Mutations in a nanobody modeled against ribosomal protein uL29

Target, large ribosomal subunit protein uL29 from Terrabacteria group bacterium ANGP1: MSAGDLRELGMSDLAKRLEEAREELFNLRLQRASGKLLNPARVVLVRRTVARLLTVLRERAAGTAEPAGGRP

Starting nanobody (VHH): EVQLVESGGGLVQAGGSLRLSCAASGFTVSSNIMTWYRQAPGKEREWVAAIGTGGNTYYADSVKGRFTISRDNSKNTVYLQMNSLKPEDTAVYYCNVLIIYSDTDYETYWGQGTQVTVSS

Backbone model:
């Protein structure tokens, strides 16, 4: 998901997605430690998703971007 | 050490008002994203309201027009003014901070919560 797509989300949706991405990274790290990680590329993708979420959250918090459609 | 201490909860009749406070230490409230969550018994924690570094405020649909998030930077404190309270607002209310250090480094911290009970 691109940063542009994330900018369409409201604040509550961004916070929820960040929590979900954090949980996925934790689970992927457990899978790797136990030798059960089937898709290592997923770690990279989720880390990129976290980075994009943090970028959008910083922008929203500073008031530099608002979601389309006026969602929270 | 980061700490968040909620206060101001209590028992109130439907239609009444309460103001919650979240006193912060170990970080500056105006430099971070501050959020109120709530959790009713047997339910998942629910996002309620947030205030950003620029002072922008955001609300869940269920509380818009009734709740107001604000802050007092001289007291390093965030508030939640809750008006027109309903029994469904009954929950433990938690203060939360999201501290973003970089594109890949962030932390979240929670207070202990304060109970709000709205009787019909």
């Amino acid at each position: 998901m691109s940063a542009g797509d994330l900018r369409e989300l409201g604040m509550s949706d961004l916070a929820k997605r960040l929590e979900e991405a954090r949980e996925e990274l934790f689970n992927l790290r457990l899978q790797r430690a136990s030798g059960k990680l089937l898709n290592p590329a997923r770690v990279v993708l989720v880390r990129r998703t976290v980075a994009r979420l943090l970028t959008v959250l910083r922008e929203r918090a500073a008031g530099t971007a608002e979601p389309a459609g006026g969602r929270p | 050490e980061v700490q968040l201490v909620e206060s101001g909860g209590g028992l109130v009749q439907a239609g009444g008002s309460l103001r919650l406070s979240c006193a912060a230490s170990g970080f500056t409230v105006s430099s971070n994203i501050m959020t109120w969550y709530r959790q009713a018994p047997g339910k998942e924690r629910e996002w309620v309201a947030a205030i950003g570094t620029g002072g922008n405020t955001y609300y869940a649909d269920s509380v818009k027009g009734r709740f107001t998030i604000s802050r007092d930077n001289s007291k390093n404190t965030v508030y939640l003014q809750m008006n027109s309270l309903k029994p469904e607002d009954t929950a433990v209310y938690y203060c939360n901070v999201l501290i973003i250090y970089s594109d890949t480094d962030y932390e979240t911290y929670w207070g202990q919560g304060t109970q709000v009970t709205v009787s019909s």

The site is largely helical, with nonpolar target residues such as Met11, Leu18, Val50, Leu54, Leu57 and Ala61 among charged ones. The starting binder reaches it with all three CDRs and with framework residues Arg45 and Trp47. Numbering runs sequentially along each chain and follows no antibody scheme. All structures here are computed, so every effect on binding is a prediction rather than a measurement. Each design is compared with the parent sequence, the best found up to that point.

1. The first design carries p.Tyr106Phe in CDR3. Predicted affinity is higher, and this becomes the parent sequence. Both rings lie against target Leu18, Arg22, Val50 and Leu54, so the contacts alone do not explain the gain. The mostly nonpolar patch probably favors a ring without a hydroxyl, which is costly to shield from water.

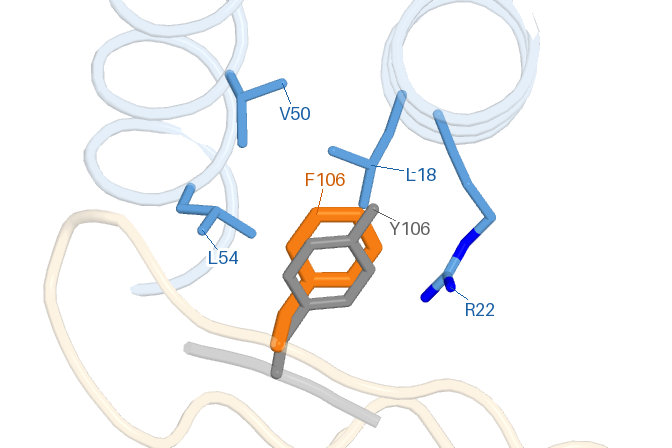
Close-up of p.Tyr106Phe, with the old side chain gray, the new one orange, and target Leu18, Arg22, Val50 and Leu54 blue. Here and below, any dashes link polar atoms that lie close in one sampled model; the text counts only contacts that most of the models share.

2. With p.Phe106His at the same position, predicted affinity is far lower, and Phe106 stays. The variant cannot be placed reliably on the target, so its contacts are unknown. Histidine is smaller and more polar, and plausibly a poor match for the leucines and valine that phenylalanine covers.

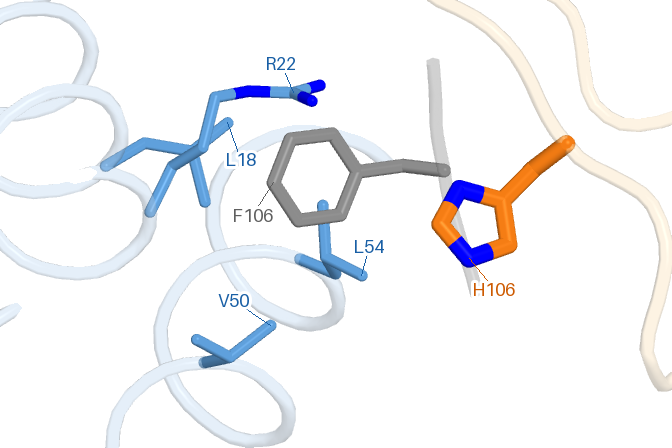
The p.Phe106His variant laid onto the parent's pose, with target Leu18, Arg22, Val50 and Leu54.

3. In CDR2, p.Thr53Asn gives higher predicted affinity and joins the parent sequence. The backbone hydrogen bond between this position and target Ala61 persists. Threonine also bonds to the Ala61 backbone through its side chain, whereas asparagine rests against that residue. Fit may matter more here than the extra bond.

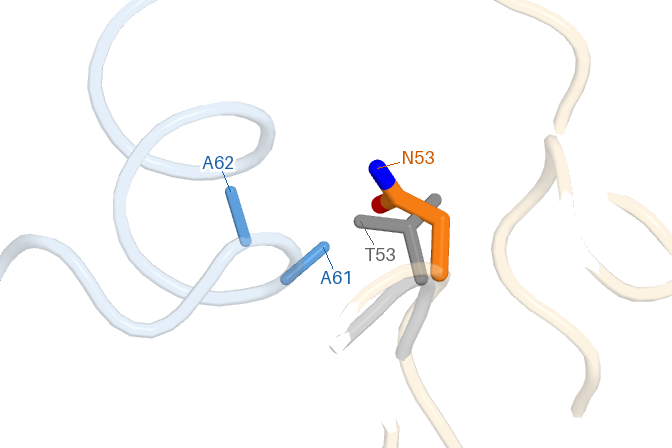
Close-up of p.Thr53Asn with target Ala61 and Ala62.

4. The CDR3 mutation p.Thr104Val leaves predicted affinity about the same and is not kept. Threonine sits against target Ala51, while the similarly shaped valine only grazes Arg47, Val50, Ala51 and Leu54. Binder Tyr58 also loses contact with target Pro72. A more hydrophobic side chain seems to offer little when it touches so lightly.

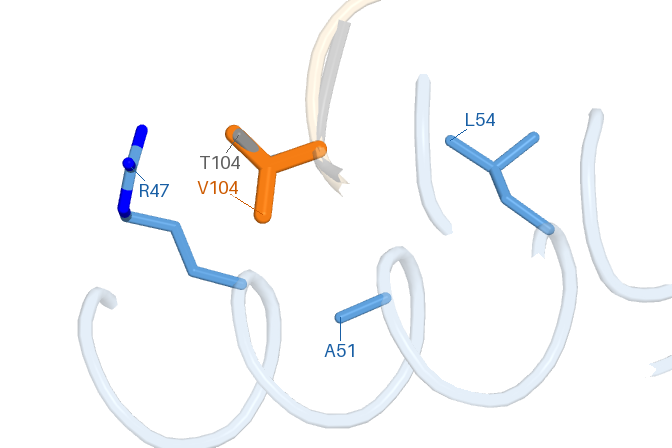
Close-up of p.Thr104Val with target Arg47, Ala51 and Leu54.

5. Under p.Phe106Tyr, which restores the original CDR3 residue, predicted affinity is lower. The ring still meets target Leu18, Arg22, Val50 and Leu54, again suggesting that the hydroxyl is the liability. The parent sequence retains phenylalanine.

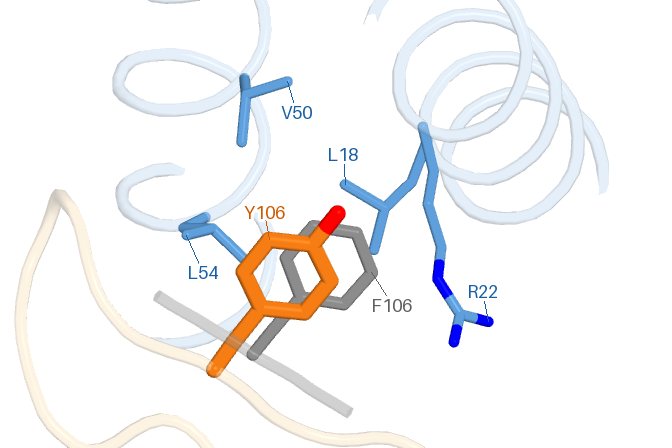
Close-up of p.Phe106Tyr with target Leu18, Arg22, Val50 and Leu54.

6. For p.Ile33Leu in CDR1, predicted affinity is higher, and the mutation is carried forward. Isoleucine contacts target Leu57 and Ala61. Leucine keeps Ala61 and reaches Met11, while binder Leu98 takes over the contact with Leu57. Because the two side chains are nonpolar isomers, the gain probably comes from shape, with the altered branching letting the binder cover more of this surface.

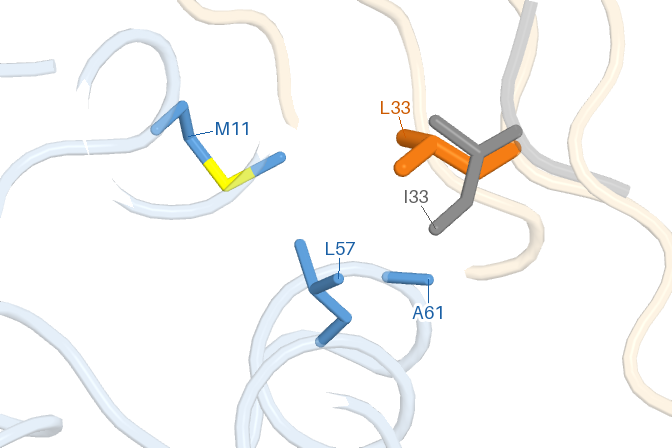
Close-up of p.Ile33Leu with target Met11, Leu57 and Ala61.

7. The CDR2 mutation p.Tyr58Phe makes little difference to predicted affinity and is set aside. Tyrosine lies against target Met11 and hydrogen-bonds to the Arg60 backbone. Phenylalanine cannot form that bond but packs against Met11, Arg60 and Pro72, while binder Leu98 loses target Leu57. The gains and losses appear to cancel.

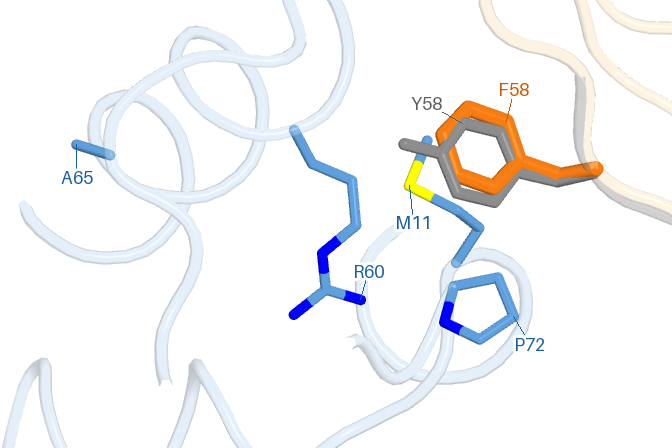
Close-up of p.Tyr58Phe with target Met11, Arg60, Ala65 and Pro72.

8. This design combines p.Ser102Gly, p.Thr104Val, p.Phe106Tyr and p.Glu107Asp, all in CDR3. Predicted affinity is essentially unchanged, and the parent sequence stands. Gly102 keeps the hydrogen bond to target Arg58, which needs only the binder's backbone. Val104 adds target Arg47 to the Ala51 contact, Tyr106 loses Arg22, and neither acid at position 107 engages the target consistently. Something may offset the usual cost of tyrosine, but the mutations cannot be separated.

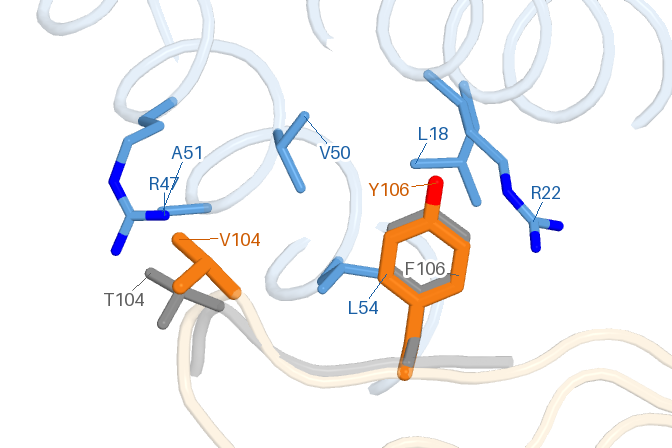
Close-up of p.Phe106Tyr and p.Thr104Val with target Leu18, Arg22, Arg47, Val50, Ala51 and Leu54.

9. Together, p.Val29Ser in CDR1, p.Tyr58Phe in CDR2, and p.Ile99Leu and p.Phe106Tyr in CDR3 give about the same predicted affinity. None is retained. Positions 29 and 99 have no stable target contact before or after. Phe58 exchanges the hydrogen bond to target Arg60 for packing, Tyr106 loses target Leu18, and the contact with target Leu57 passes from binder Leu98 to Ile100. These shifts do not explain why tyrosine is tolerated here.

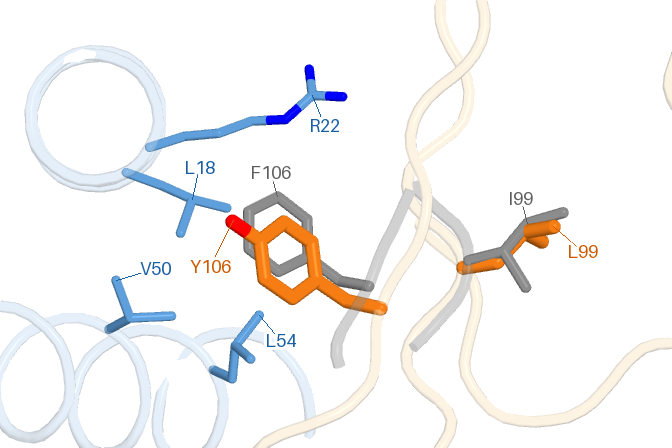
Close-up of p.Phe106Tyr and p.Ile99Leu with target Leu18, Arg22, Val50 and Leu54.

10. The set p.Leu33Phe, p.Gly54Asp, p.Tyr58Phe and p.Phe106Leu spans all three CDRs. Its predicted affinity is much lower, and it is discarded. No dependable binding arrangement emerges. A ring at 33 could crowd target Met11 and Ala61, aspartate at 54 could disturb the backbone bond to Ala61, and leucine at 106 could cover the Leu54 patch less well. Only p.Tyr58Phe has been tested alone, with little effect, so the cause remains open.

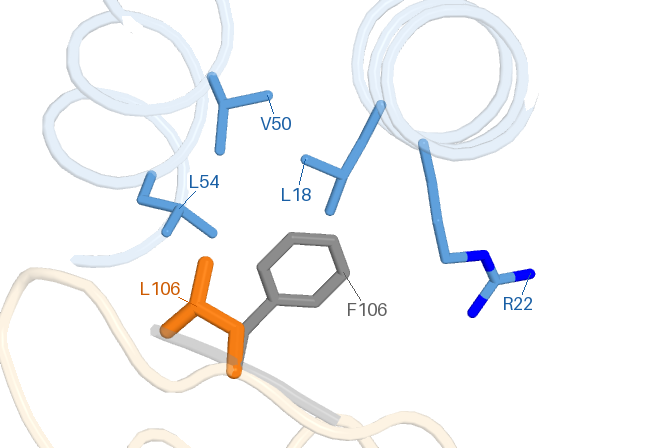
Close-up of p.Phe106Leu, with the variant laid onto the parent's pose beside target Leu18, Arg22, Val50 and Leu54.

11. Tested alone in the current parent sequence, p.Phe106Tyr yields lower predicted affinity and is not adopted. Its partners remain target Leu18, Arg22, Val50 and Leu54. The preference for phenylalanine therefore holds with Leu33 present in the binder.

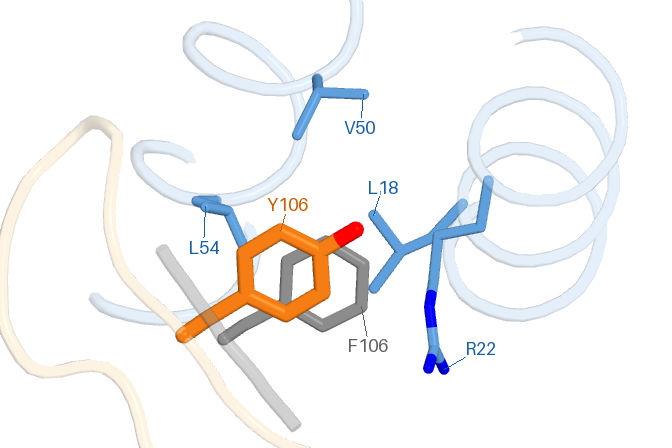
Close-up of p.Phe106Tyr with target Leu18, Arg22, Val50 and Leu54.

12. This design pairs p.Asn56Gly and p.Tyr58Phe in CDR2 with p.Ser102Gly and p.Asp103Lys in CDR3. Predicted affinity is higher, and all four enter the parent sequence. Asn56 and Tyr58 give up their hydrogen bonds to the target Arg60 backbone. Instead, Gly56 bonds backbone to backbone with target Gly63, and Phe58 packs against Met11, Arg60, Glu66 and Pro67. In CDR3, Gly102 loses its bond to target Arg58 and only brushes it and Leu54. The salt bridge from Asp103 to Arg58 disappears, Lys103 rests on target Ala51, and binder Thr104 gains a hydrogen bond to target Arg47. Closer engagement of the target's C-terminal loop may outweigh the lost bonds, but no single mutation can be credited.

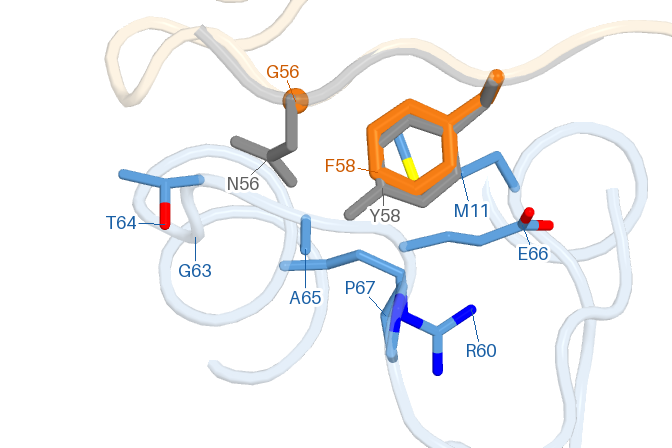
Close-up of p.Tyr58Phe and p.Asn56Gly with target Met11, Arg60 and the stretch from Gly63 to Pro67.

13. With p.Gly56Ser in CDR2, predicted affinity holds roughly level, and glycine stays. Serine lacks the backbone bond to target Gly63 and makes only faint contact with Arg60, Ala61 and Gly63. That bond thus appears dispensable.

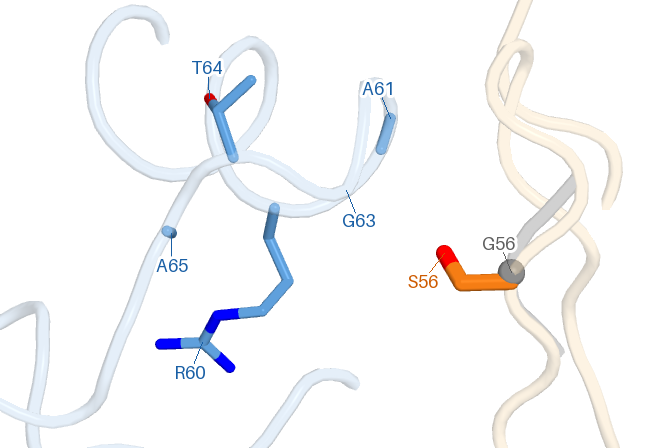
Close-up of p.Gly56Ser with target Arg60, Ala61, Gly63, Thr64 and Ala65.

14. In CDR3, p.Leu98Trp results in far lower predicted affinity and is dropped. Leucine contacts target Leu18 and Leu57. Tryptophan meets Leu18, Arg22, Val50 and Leu54, the patch that Phe106 occupies in the parent sequence, and the binder shifts. Binder Leu33 moves from target Met11 to Leu57, Trp47 gains target Ala15, Asn53 loses its bond to Ala61, and Thr104 bonds to Arg47 through its backbone instead. The indole is probably too bulky for the original fit.

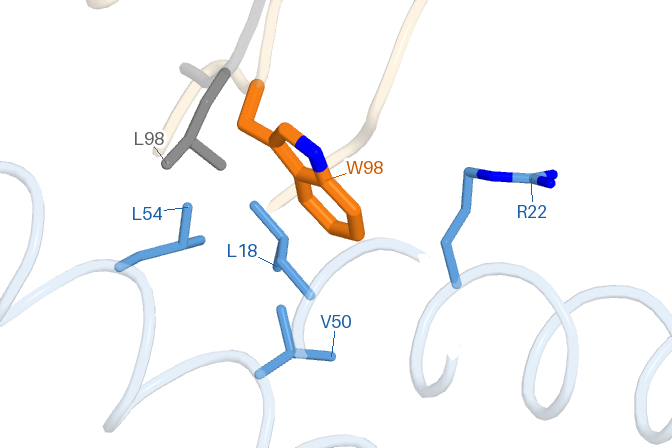
Close-up of p.Leu98Trp, with the old binder laid onto the new pose beside target Leu18, Arg22, Val50 and Leu54.

15. Combining p.Leu33Met in CDR1, p.Gly54Leu in CDR2, and p.Thr104Met and p.Thr108Asp in CDR3 makes predicted affinity much lower. The parent sequence is retained. The modeled placement is too uncertain to show new contacts. The mutations alter residues that meet target Met11 and Ala61, and remove the threonines that hydrogen-bond to target Arg47 and Arg22. As in design 10, Leu33 and Gly54 are both replaced, which casts suspicion on them without isolating either.

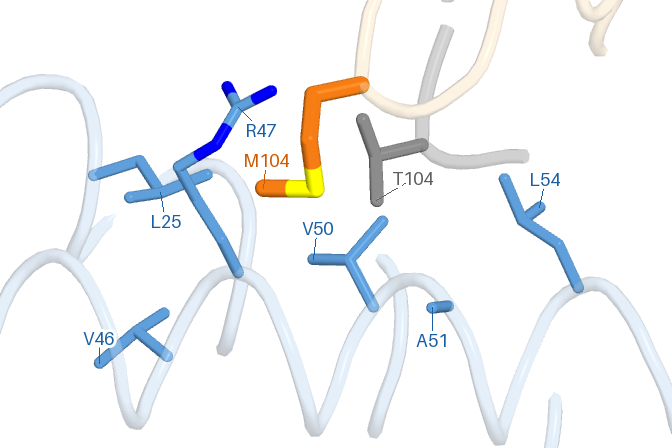
Close-up of p.Thr104Met, with the variant laid onto the parent's pose beside target Leu25, Val46, Arg47, Val50, Ala51 and Leu54.

16. For p.Phe58Gln in CDR2, predicted affinity is far lower, so Phe58 remains. Glutamine still touches target Met11 and Pro67 and adds a hydrogen bond to the Met11 backbone, but loses Arg60 and Glu66. Since tyrosine and phenylalanine perform alike in design 7, the broad aromatic face is probably what this position needs.

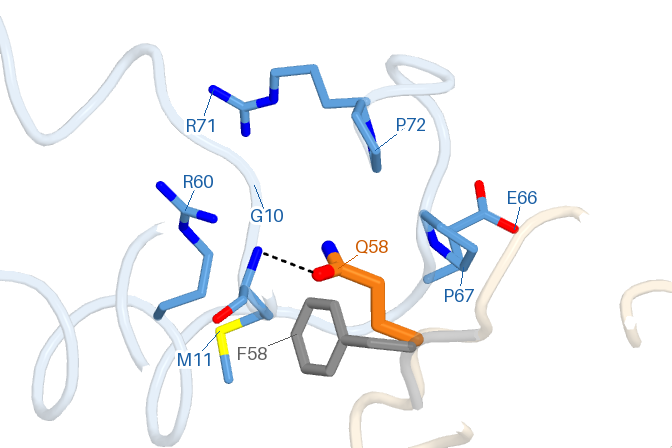
Close-up of p.Phe58Gln with nearby target residues, including Met11, Arg60, Glu66 and Pro67.

17. The neighboring CDR2 mutation p.Tyr59Phe has no clear effect on predicted affinity and is not kept. Tyrosine only skims target Pro72, and phenylalanine skims Glu66 and Pro72. At this edge of the interface, the hydroxyl seems unimportant.

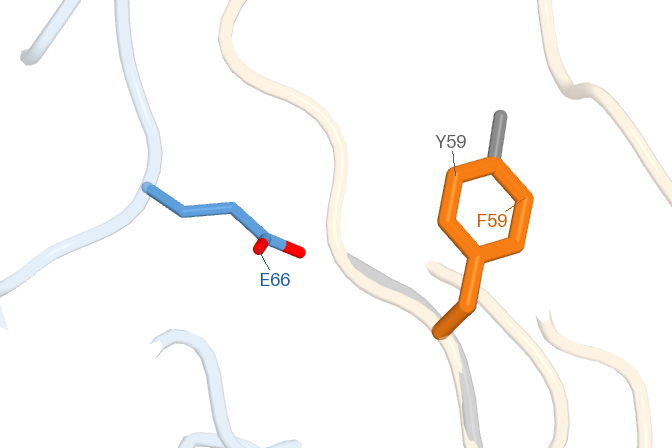
Close-up of p.Tyr59Phe with target Glu66.

18. With p.Phe106Val in CDR3, predicted affinity is lower, and the parent sequence stands. Valine keeps target Arg22 and Leu54 and forms a backbone hydrogen bond to Arg22, but no longer reaches Leu18 or Val50. Binder Leu98 also loses target Leu57, and Thr104 its bond to Arg47. Although nonpolar, valine is apparently too small to span the patch.

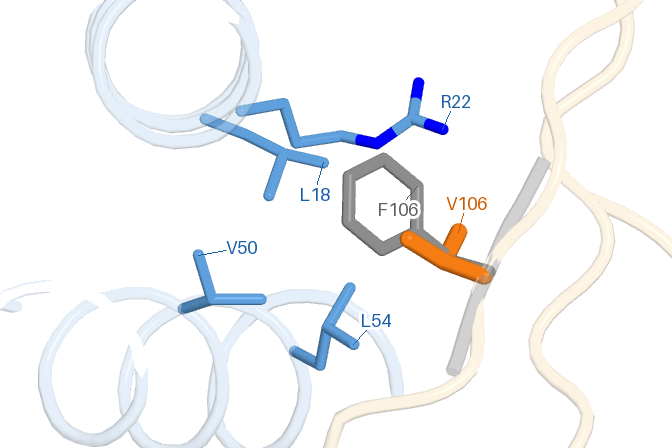
Close-up of p.Phe106Val with target Leu18, Arg22, Val50 and Leu54.

Design 12 is the best overall, with a confidently modeled interface and far higher predicted affinity than the starting nanobody. It carries p.Ile33Leu, p.Thr53Asn, p.Asn56Gly, p.Tyr58Phe, p.Ser102Gly, p.Asp103Lys and p.Tyr106Phe.

Final sequence: EVQLVESGGGLVQAGGSLRLSCAASGFTVSSNLMTWYRQAPGKEREWVAAIGNGGGTFYADSVKGRFTISRDNSKNTVYLQMNSLKPEDTAVYYCNVLIIYGKTDFETYWGQGTQVTVSS

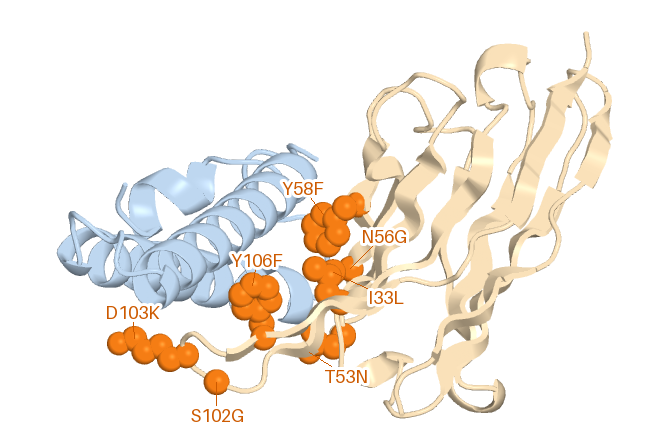
The whole final complex, with the target pale blue, the binder pale orange, and side chains that differ from the start as orange spheres.

The predictions favor well-fitted nonpolar side chains at the core of this interface. Binder position 106 does best with phenylalanine across target Leu18, Arg22, Val50 and Leu54. Position 58 calls for an aromatic ring against target Met11 and Arg60. Leucine suits position 33, on target Met11 and Ala61, and position 98, on target Leu18 and Leu57. In CDR2, asparagine is preferred to threonine at 53, and it and Gly54 hold target Ala61 through backbone bonds.

The best model also includes binder Ile100 on target Leu54 and Arg58, Trp47 on Met11, Ser12 and Pro72, a salt bridge from Arg45 to Glu19, and hydrogen bonds from Thr104 and Thr108 to Arg47 and Arg22, though their individual worth is not established. Positions 56 and 59 tolerate conservative changes, and the starting salt bridge to target Arg58 is not essential.

The predictions argue against a more polar ring or a small side chain at 106, glutamine at 58, and tryptophan at 98. Replacing Leu33 and Gly54 is a less certain risk, seen only in combinations. An added hydrogen bond does not appear to make up for lost packing on this target.